# Shaping a nanobody against glycine cleavage system H protein

The target, glycine cleavage system H protein from Propionibacterium: MDIPAELRYSIEHEWVRIDGSVARIGVTAYATSALGDIVYVSLPTVGSSVVAQDACGELESTKSVSDLFAPVSGVVTSVNNAVIENPESIGTDPYGEGWLFDVELSDPSQVDTLLNASGYAAHVEQQG

The starting nanobody: QVQLVESVGGLVQPGDSLRLSCAASGPNFRIYAMAWFRQVPGKEREFVSHIRAIGRTYYADSVEGRFTISRDSAKRTVYLQMNTLAPEDTAAYYCAASLREYINYGIEGDYDSWGQGTLVTVSS

Folding the sequences together gives this model.
């Protein structure tokens, strides 16, 4: 299972990469495997606020649907328009080109509540 | 376990409206989606409508335009507004909830919790 050691993770299978006060967000390789071929993504609007653990977007595959949850609170500063045009890149490169949106953190302490890679690996193992 | 309780159904005339509700109670599990299914005696349970946490809705072709699903997340309650009812809408209506994030909304086996059902009868 590809679970990069430097990222933080939610139980809803989002990953978070921190660069200063900005969090980059995507979904994990487990999420893309569980969803199947992703055909549609809806992302939050740049300038809008997201709240940790609230739904802020959508992912849809040929087999399944899911909400996209915000792992941290803040203001959306950018979205990956390329994945809107080509949602399949989320599945082929979930930790790179498949990133979804960036958030300017409103509460940096929330990052400490997220799972590290070993904690996320344990969570995925319980999922079966 | 999460428990789902549907409102009382009813006997109505063709063209009437009826609103069903379904409230979730029990442990503090995240409910990722809620749905309605229905079953005519002797037939398989069929998909009616589904609503996601973000509010996106889906409908079976047979009810689209006549039925509306909505939710009140504060009360953990889903509603089904049924307009322009016809005799073919007669069925037991079941509320369902998904505790799994990734589901096929039209497949009953993908839902984790179910109500006991409530009968809606549209006279012929």
């Amino acid at each position: 299972m590809d679970i990069p050691a430097e990222l933080r993770y939610s139980i809803e299978h989002e990953w978070v990469r921190i660069d200063g006060s900005v969090a980059r967000i995507g979904v994990t390789a487990y999420a893309t495997s569980a969803l199947g071929d992703i055909v549609y993504v809806s992302l939050p609007t740049v300038g809008s606020s997201v709240v940790a653990q609230d739904a802020c977007g959508e992912l849809e595959s040929t087999k399944s649907v899911s909400d996209l949850f915000a792992p941290v609170s803040g203001v959306v500063t950018s979205v990956n328009n390329a994945v809107i045009e080509n949602p399949e890149s989320i599945g082929t490169d979930p930790y790179g080109e498949g990133w979804l949106f960036d958030v300017e953190l409103s509460d940096p302490s929330q990052v400490d509540t997220l799972l590290n890679a070993s904690g996320y690996a344990a969570h995925v193992e319980q999922q079966g | 376990q999460v428990q789902l309780v549907e409102s009382v159904g009813g006997l109505v005339q063709p063209g009437d409206s009826l609103r069903l509700s379904c409230a979730a109670s029990g442990p503090n599990f995240r409910i990722y989606a809620m749905a309605w299914f229905r079953q005519v005696p002797g037939k398989e349970r069929e998909f009616v409508s589904h609503i996601r946490a973000i509010g996106r809705t889906y409908y079976a072709d047979s009810v689209e335009g006549r039925f509306t699903i909505s939710r009140d997340s504060a009360k953990r309650t889903v509603y089904l507004q049924m307009n322009t009812l016809a005799p073919e809408d007669t069925a037991a209506y079941y509320c369902a909830a998904s505790l799994r994030e990734y589901i096929n909304y039209g497949i009953e086996g993908d839902y984790d919790s179910w109500g006991q059902g409530t009968l809606v009868t549209v006279s012929s």

The site centers on a target strand carrying Val65, Ser66, Asp67 and Phe69. Around it lie the target's Glu12 and His13, the helical residues Ala31, Ala34 and Leu35, the stretch from Gln53 to Glu58, and a loop bearing Lys63 and Ser64. The binder meets this surface with its loops CDR1, CDR2 and CDR3. Numbering is sequential along each chain and follows no antibody scheme.

All structures and outcomes here are computed, and none is measured in a laboratory. Each trial mutates the best design so far, called the reference, and is compared with it.

## The CDR3 tip and the polar contacts of CDR1 and CDR2

What happens when Y102R and N104Y enter CDR3 together? The binder's Tyr102 lies against the target's His13, Ala31, Ala34, Leu35 and Ser66, while Asn104 only grazes target Lys63 and Ser64. The result is a large predicted loss, with no reliable placement of the binder. A charged arginine probably suits that largely nonpolar patch poorly, although either mutation could be responsible.

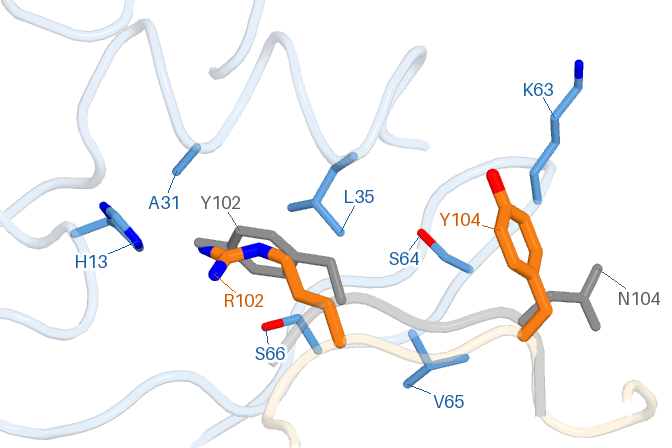
Y102R and N104Y near target His13, Ala31, Leu35 and Lys63 to Ser66, with old side chains gray, new ones orange and target residues blue. Only one of the repeated predictions is pictured each time, with dashes for its possible hydrogen bonds; the description keeps to bonds found in a majority of the models.

How does the larger ring of Y32W fare in CDR1? Tyr32 hydrogen-bonds to the target's Glu12 and rests against both it and Phe69. Tryptophan brings a predicted loss and leaves the binding geometry uncertain. It lacks the tyrosine hydroxyl and may be too broad for the space.

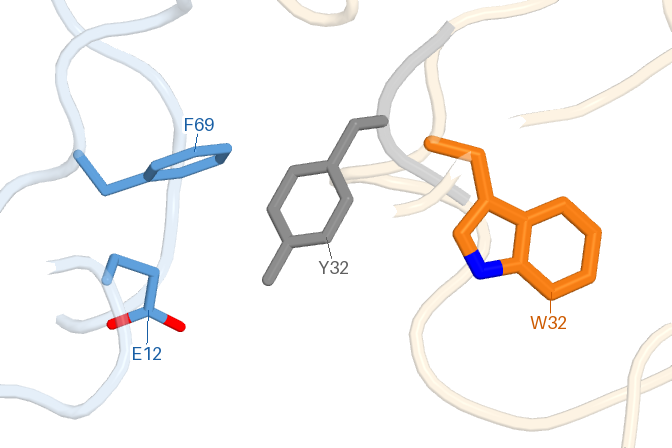
Y32W beside the target's Glu12 and Phe69.

What does shortening a CDR1 side chain with R30S do? Arg30 forms a salt bridge with target Glu12, hydrogen-bonds to the backbone of Gln53, and touches Gln53 and Phe69. This trial ends in a predicted loss. No dependable complex emerges, plausibly because serine has neither the charge nor the reach for those contacts.

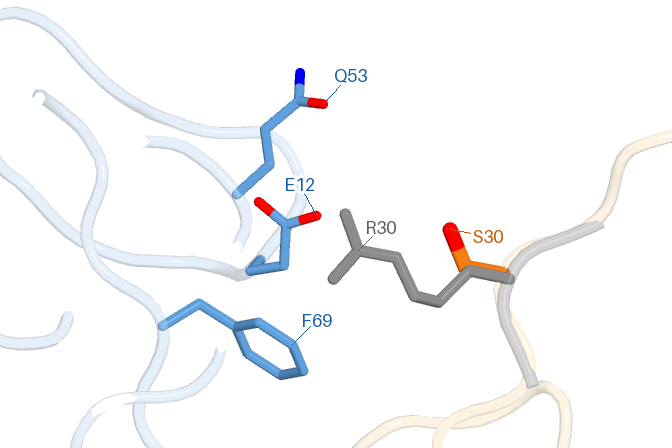
R30S with the target's Glu12, Gln53 and Phe69.

What if R30V and R52M replace arginines with nonpolar residues? Arg30 pairs with target Glu12, while Arg52 in CDR2 pairs with target Asp67 and lies along Val65 and Ser66. The predicted loss is large, and the binder's position is unresolved. Removing positive partners from an acidic surface is a likely cause, though each mutation's share is unknown.

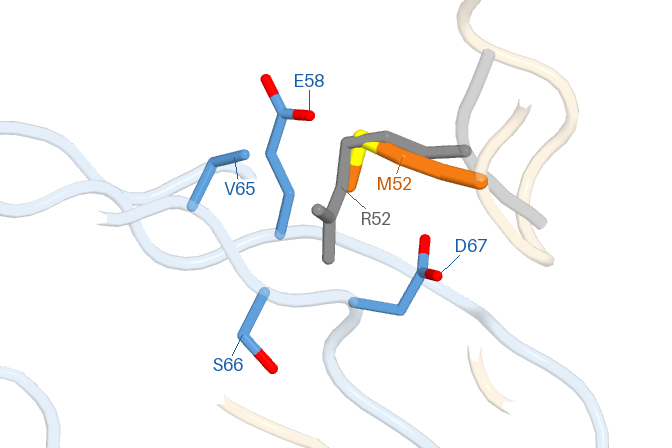
R52M with the target's Glu58, Val65, Ser66 and Asp67.

How does R52K, which keeps the charge, compare? Arg52 provides the salt bridge to target Asp67. Lysine gives a predicted loss, without a trustworthy pose. Positive charge alone seems insufficient, perhaps because arginine's flat guanidinium group offers reach and hydrogen-bonding geometry that an amine cannot match.

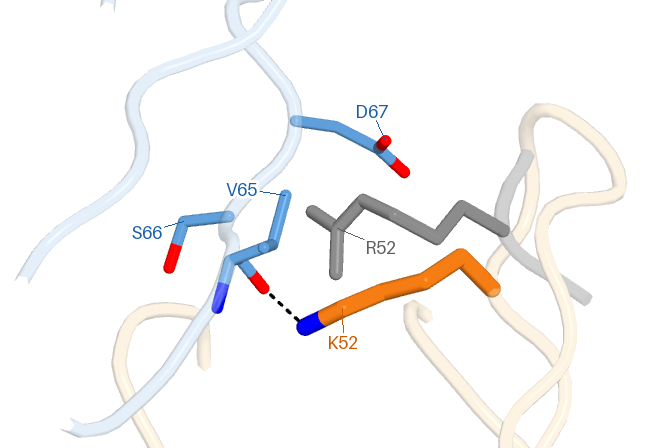
R52K beside the target's Val65, Ser66 and Asp67.

What follows when Y32R puts a positive charge near the target's Glu12? Tyr32 hydrogen-bonds to that glutamate and leans on target Phe69. A large predicted loss follows, and the new contacts cannot be read with confidence. Together with the tryptophan result, this suggests that the position needs tyrosine's particular combination of ring and hydroxyl.

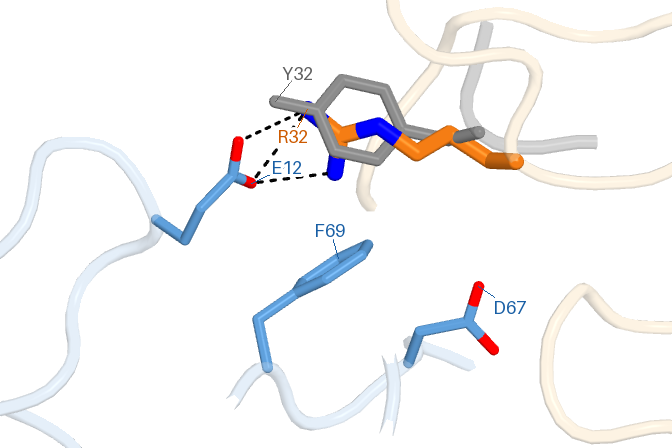
Y32R with the target's Glu12, Asp67 and Phe69.

What comes of adding tyrosines through R56Y and I103Y? Arg56 in CDR2 forms a salt bridge with target Glu58, and Ile103 in CDR3 just brushes target Lys63, Ser64 and Val65. The pair produces a large predicted loss and no credible arrangement of the complex. The missing charge, the added bulk or both may explain it. The starting design remains the reference.

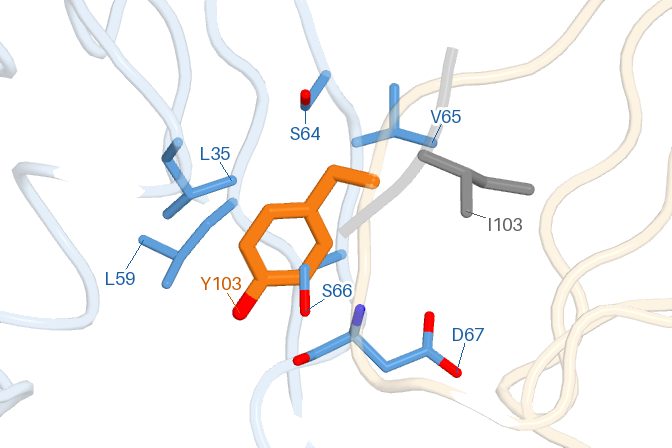
I103Y laid onto the reference's pose, near target Leu35, Leu59 and Ser64 to Asp67.

## CDR3 along the target's loop and helical patch

What does lengthening an amide with N104Q change? Asn104 makes only faint contact with the target's Lys63 and Ser64. The mutation yields a predicted gain and joins the reference. Gln104 hydrogen-bonds to the backbone of Lys63 and rests on Ser64, probably because the extra methylene brings its amide within reach. Elsewhere, binder Arg52 adds a salt bridge to target Glu58 but stops packing against Ser66, and binder Arg30 loses its packing with target Gln53 and Phe69.

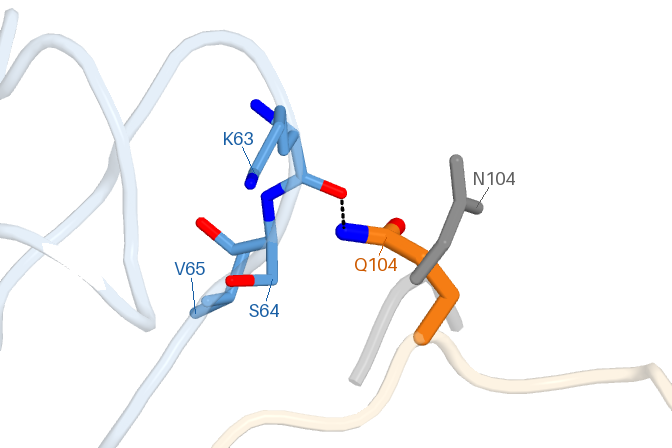
N104Q beside the target's Lys63, Ser64 and Val65.

Does removing a hydroxyl with Y102F matter? Tyr102 sits on the target patch of His13, Ala31, Ala34, Leu35 and Ser66. The prediction is essentially unchanged, so the reference keeps tyrosine. Phenylalanine touches the same residues, which suggests that the ring does the work.

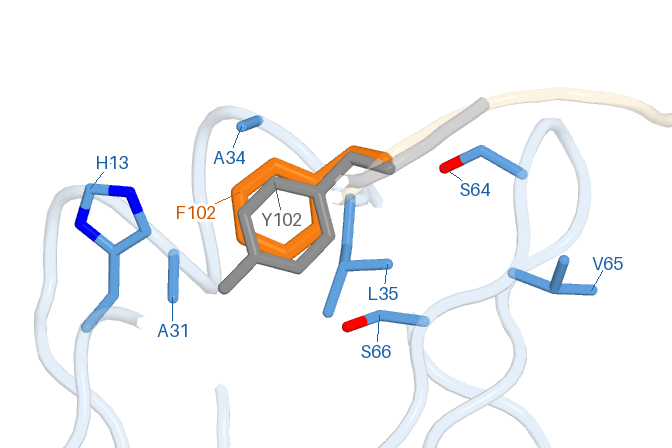
Y102F with target His13, Ala31, Ala34, Leu35 and Ser66.

And if Y102F is combined with I103M? Tyr102 covers the helical patch, while Ile103 scarcely meets target Ser64 and Val65. Here there is a predicted gain, and both mutations are carried forward. Phe102 keeps the ring's contacts, and the backbone of Met103 hydrogen-bonds to that of target Val65. Binder Arg30 regains target Phe69, while Arg52 gives up a hydrogen bond to the backbone of target Ser66. Since Y102F alone is neutral, methionine probably supplies the benefit, its unbranched side chain letting the main chains approach.

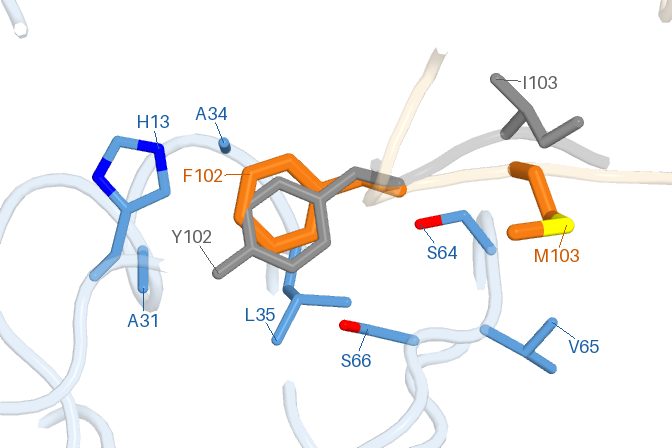
Y102F and I103M with target His13, Ala31, Ala34, Leu35 and Ser64 to Val65.

How does the more compact side chain of M103V perform? Met103 shares a backbone hydrogen bond with target Val65. Valine causes a large predicted loss. The bond disappears, leaving only glancing contact with target Ser64 and Val65. Valine and isoleucine both branch at the beta carbon, next to the backbone, which may hinder close pairing here.

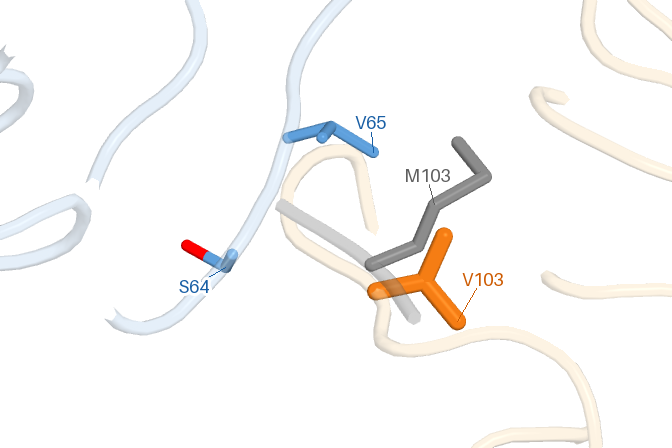
M103V beside the target's Ser64 and Val65.

## CDR2 and CDR3 around the central strand

What is the effect of an aromatic ring in CDR2, through I54F? Ile54 lies across target Ala55, Cys56, Gly57, Glu58 and Asp67, and its backbone hydrogen-bonds to Asp67. The trial shows a large predicted loss. Phe54 keeps these contacts except Glu58, but binder Arg52 stops packing against target Asp67 and Gln104 loses its bond to target Lys63. The larger side chain may push the whole binder slightly out of place.

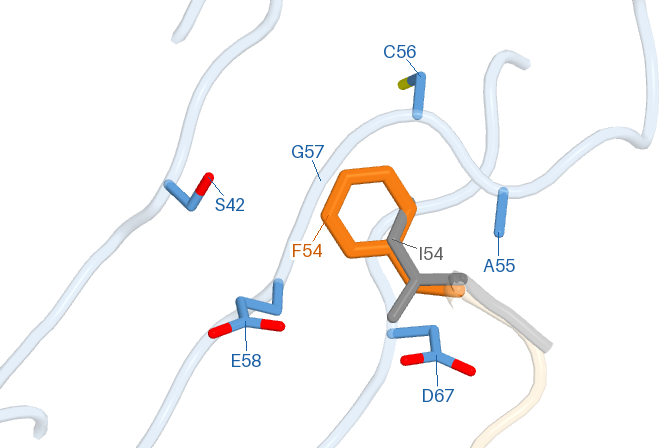
I54F with target Ser42, Ala55 to Glu58 and Asp67.

What happens when E101Q removes a charge from CDR3? Glu101 touches target Glu12, hydrogen-bonds to Ser66 and sits close to Glu14. A predicted gain makes this variant the reference. Gln101 retains the Glu12 and Ser66 contacts and adds a hydrogen bond to the backbone of Glu12. The amide likely relieves repulsion from Glu14 while supplying a hydrogen-bond donor that a carboxylate lacks.

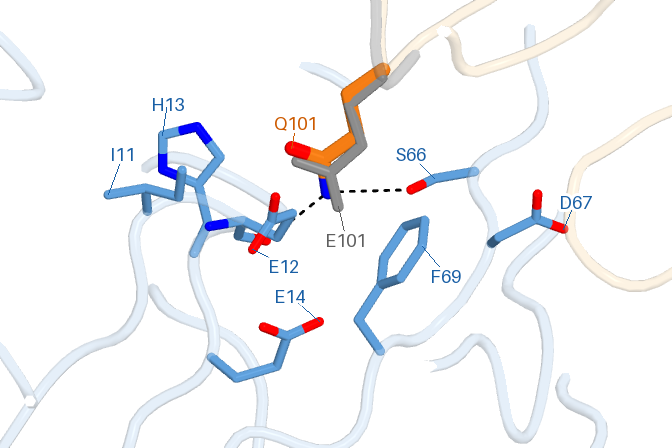
E101Q with target Ile11 to Glu14, Ser66, Asp67 and Phe69.

How do A53F and M103Y act together? Ala53 touches target Phe69 and bonds through its backbone to Asp67, while Met103 pairs with the backbone of target Val65. They amount to a predicted loss. Those contacts survive, with Phe53 also reaching target Ala55 and Tyr103 resting on Val65. However, binder Arg52 moves its salt bridge from target Glu58 to Glu60 and stops packing against Asp67, and Gln104 draws away from target Ser64. The added bulk may disturb its neighbors, but neither mutation can be singled out.

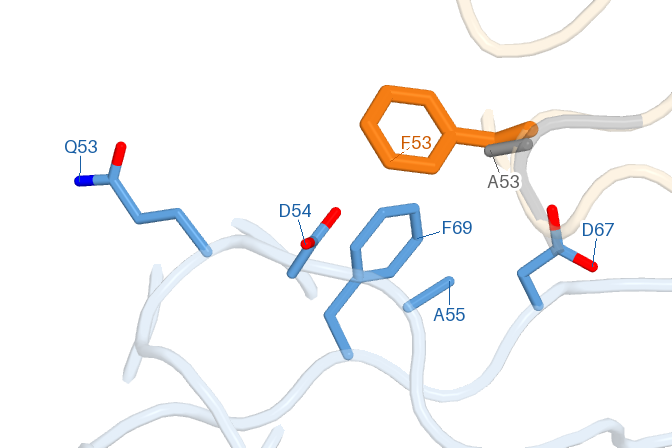
A53F with target Gln53, Asp54, Ala55, Asp67 and Phe69.

What does the small, polar side chain of F102S do? Phe102 covers the target's His13, Ala31, Ala34, Leu35 and Ser66. The answer is a large predicted loss. Ser102 holds no lasting contact with the target, and binder Gln101 loses its hydrogen bond to target Ser66. The ring appears both to cover nonpolar surface and to steady the surrounding loop.

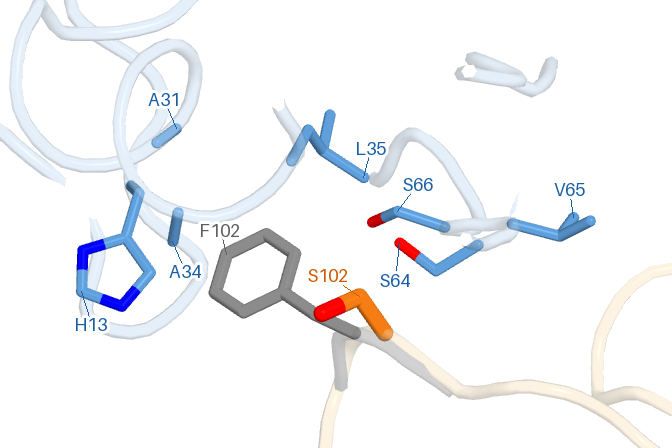
F102S with target His13, Ala31, Ala34, Leu35 and Ser66.

What about F102L together with M103R? Phe102 occupies the helical patch, and Met103 bonds to the main chain of target Val65. This combination suffers a large predicted loss, with no well-defined binding mode. Leucine may cover the patch less fully than a flat ring, and arginine may sit poorly near target Lys63, but the trial cannot separate these effects.

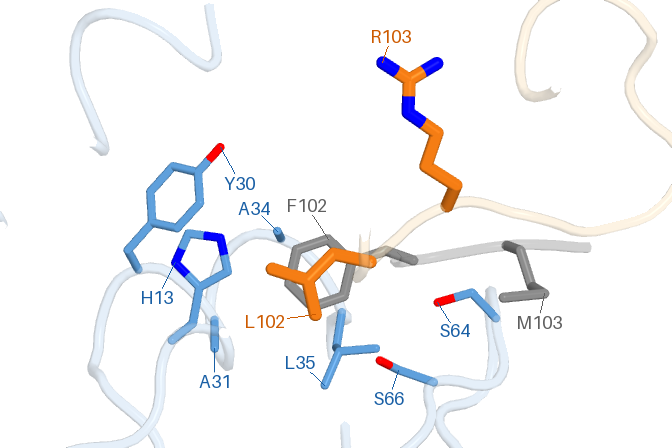
F102L and M103R with target His13, Tyr30, Ala31, Ala34, Leu35, Ser64 and Ser66.

How does the interface respond to I54W? Ile54 now contacts target Ala55, Cys56, Gly57 and Asp67. Tryptophan leads to a large predicted loss. It keeps the backbone bond to Asp67 but no longer packs against that residue. The binder's Arg52, Ala53 and Gln104 lose packing with target Glu58, Phe69 and Ser64, respectively, although Arg56 gains a salt bridge to target Glu60. As with phenylalanine, a bulky ring seems to unsettle the wider fit.

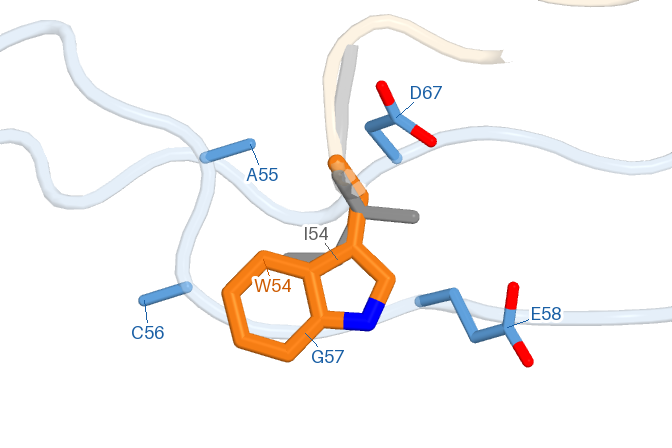
I54W beside target Ala55 to Glu58 and Asp67.

What results from the aliphatic pair R52L and F102V? Arg52 forms salt bridges with target Glu58 and Asp67 and touches Val65, while Phe102 lies on the helical patch. The outcome is a large predicted loss, and the binder cannot be placed reliably. Leucine cannot pair with the acids and valine offers less surface than a ring, so both may contribute.

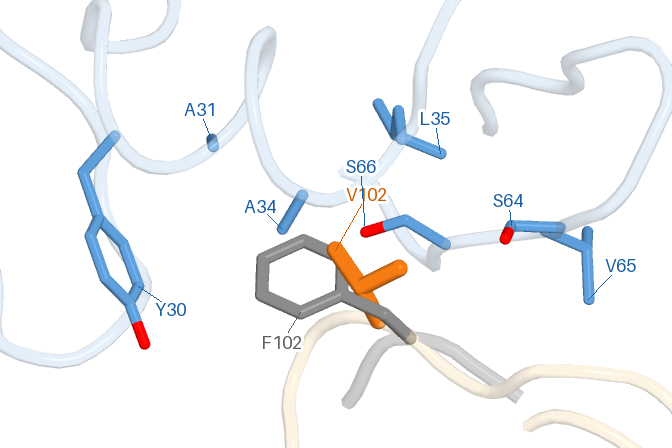
F102V with target Tyr30, Ala31, Ala34, Leu35 and Ser64 to Ser66.

## The whole interface

The best design carries E101Q, Y102F, I103M and N104Q, all in CDR3, and shows a large predicted gain over the start, with a confidently modelled interface.

Its sequence: QVQLVESVGGLVQPGDSLRLSCAASGPNFRIYAMAWFRQVPGKEREFVSHIRAIGRTYYADSVEGRFTISRDSAKRTVYLQMNTLAPEDTAAYYCAASLRQFMQYGIEGDYDSWGQGTLVTVSS

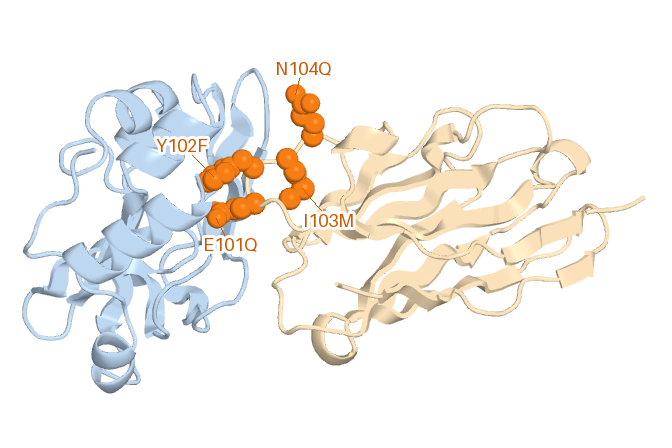
The final complex, with the target pale blue, the binder pale orange and the side chains changed by E101Q, Y102F, I103M and N104Q as orange spheres.

What does this target want from a binder? The predictions favor arginines facing its acids: binder Arg30 at target Glu12, Arg52 at Glu58 and Asp67, and, less firmly established, Arg56 at Glu58. They also favor the binder's Tyr32 against target Glu12 and Phe69, and modest side chains at binder positions 53 and 54, whose backbones bond to target Asp67.

In CDR3, the preferred pattern is a neutral glutamine at 101, phenylalanine or tyrosine at 102 to cover the helical patch, methionine at 103 for backbone pairing with target Val65, and glutamine at 104 to reach the backbone of target Lys63.

The predictions argue against replacing the binder's Arg30, Tyr32 or Arg52, even with lysine at 52. They also disfavor large rings at 54, a negative charge at 101, losing the ring at 102 and beta branching at 103.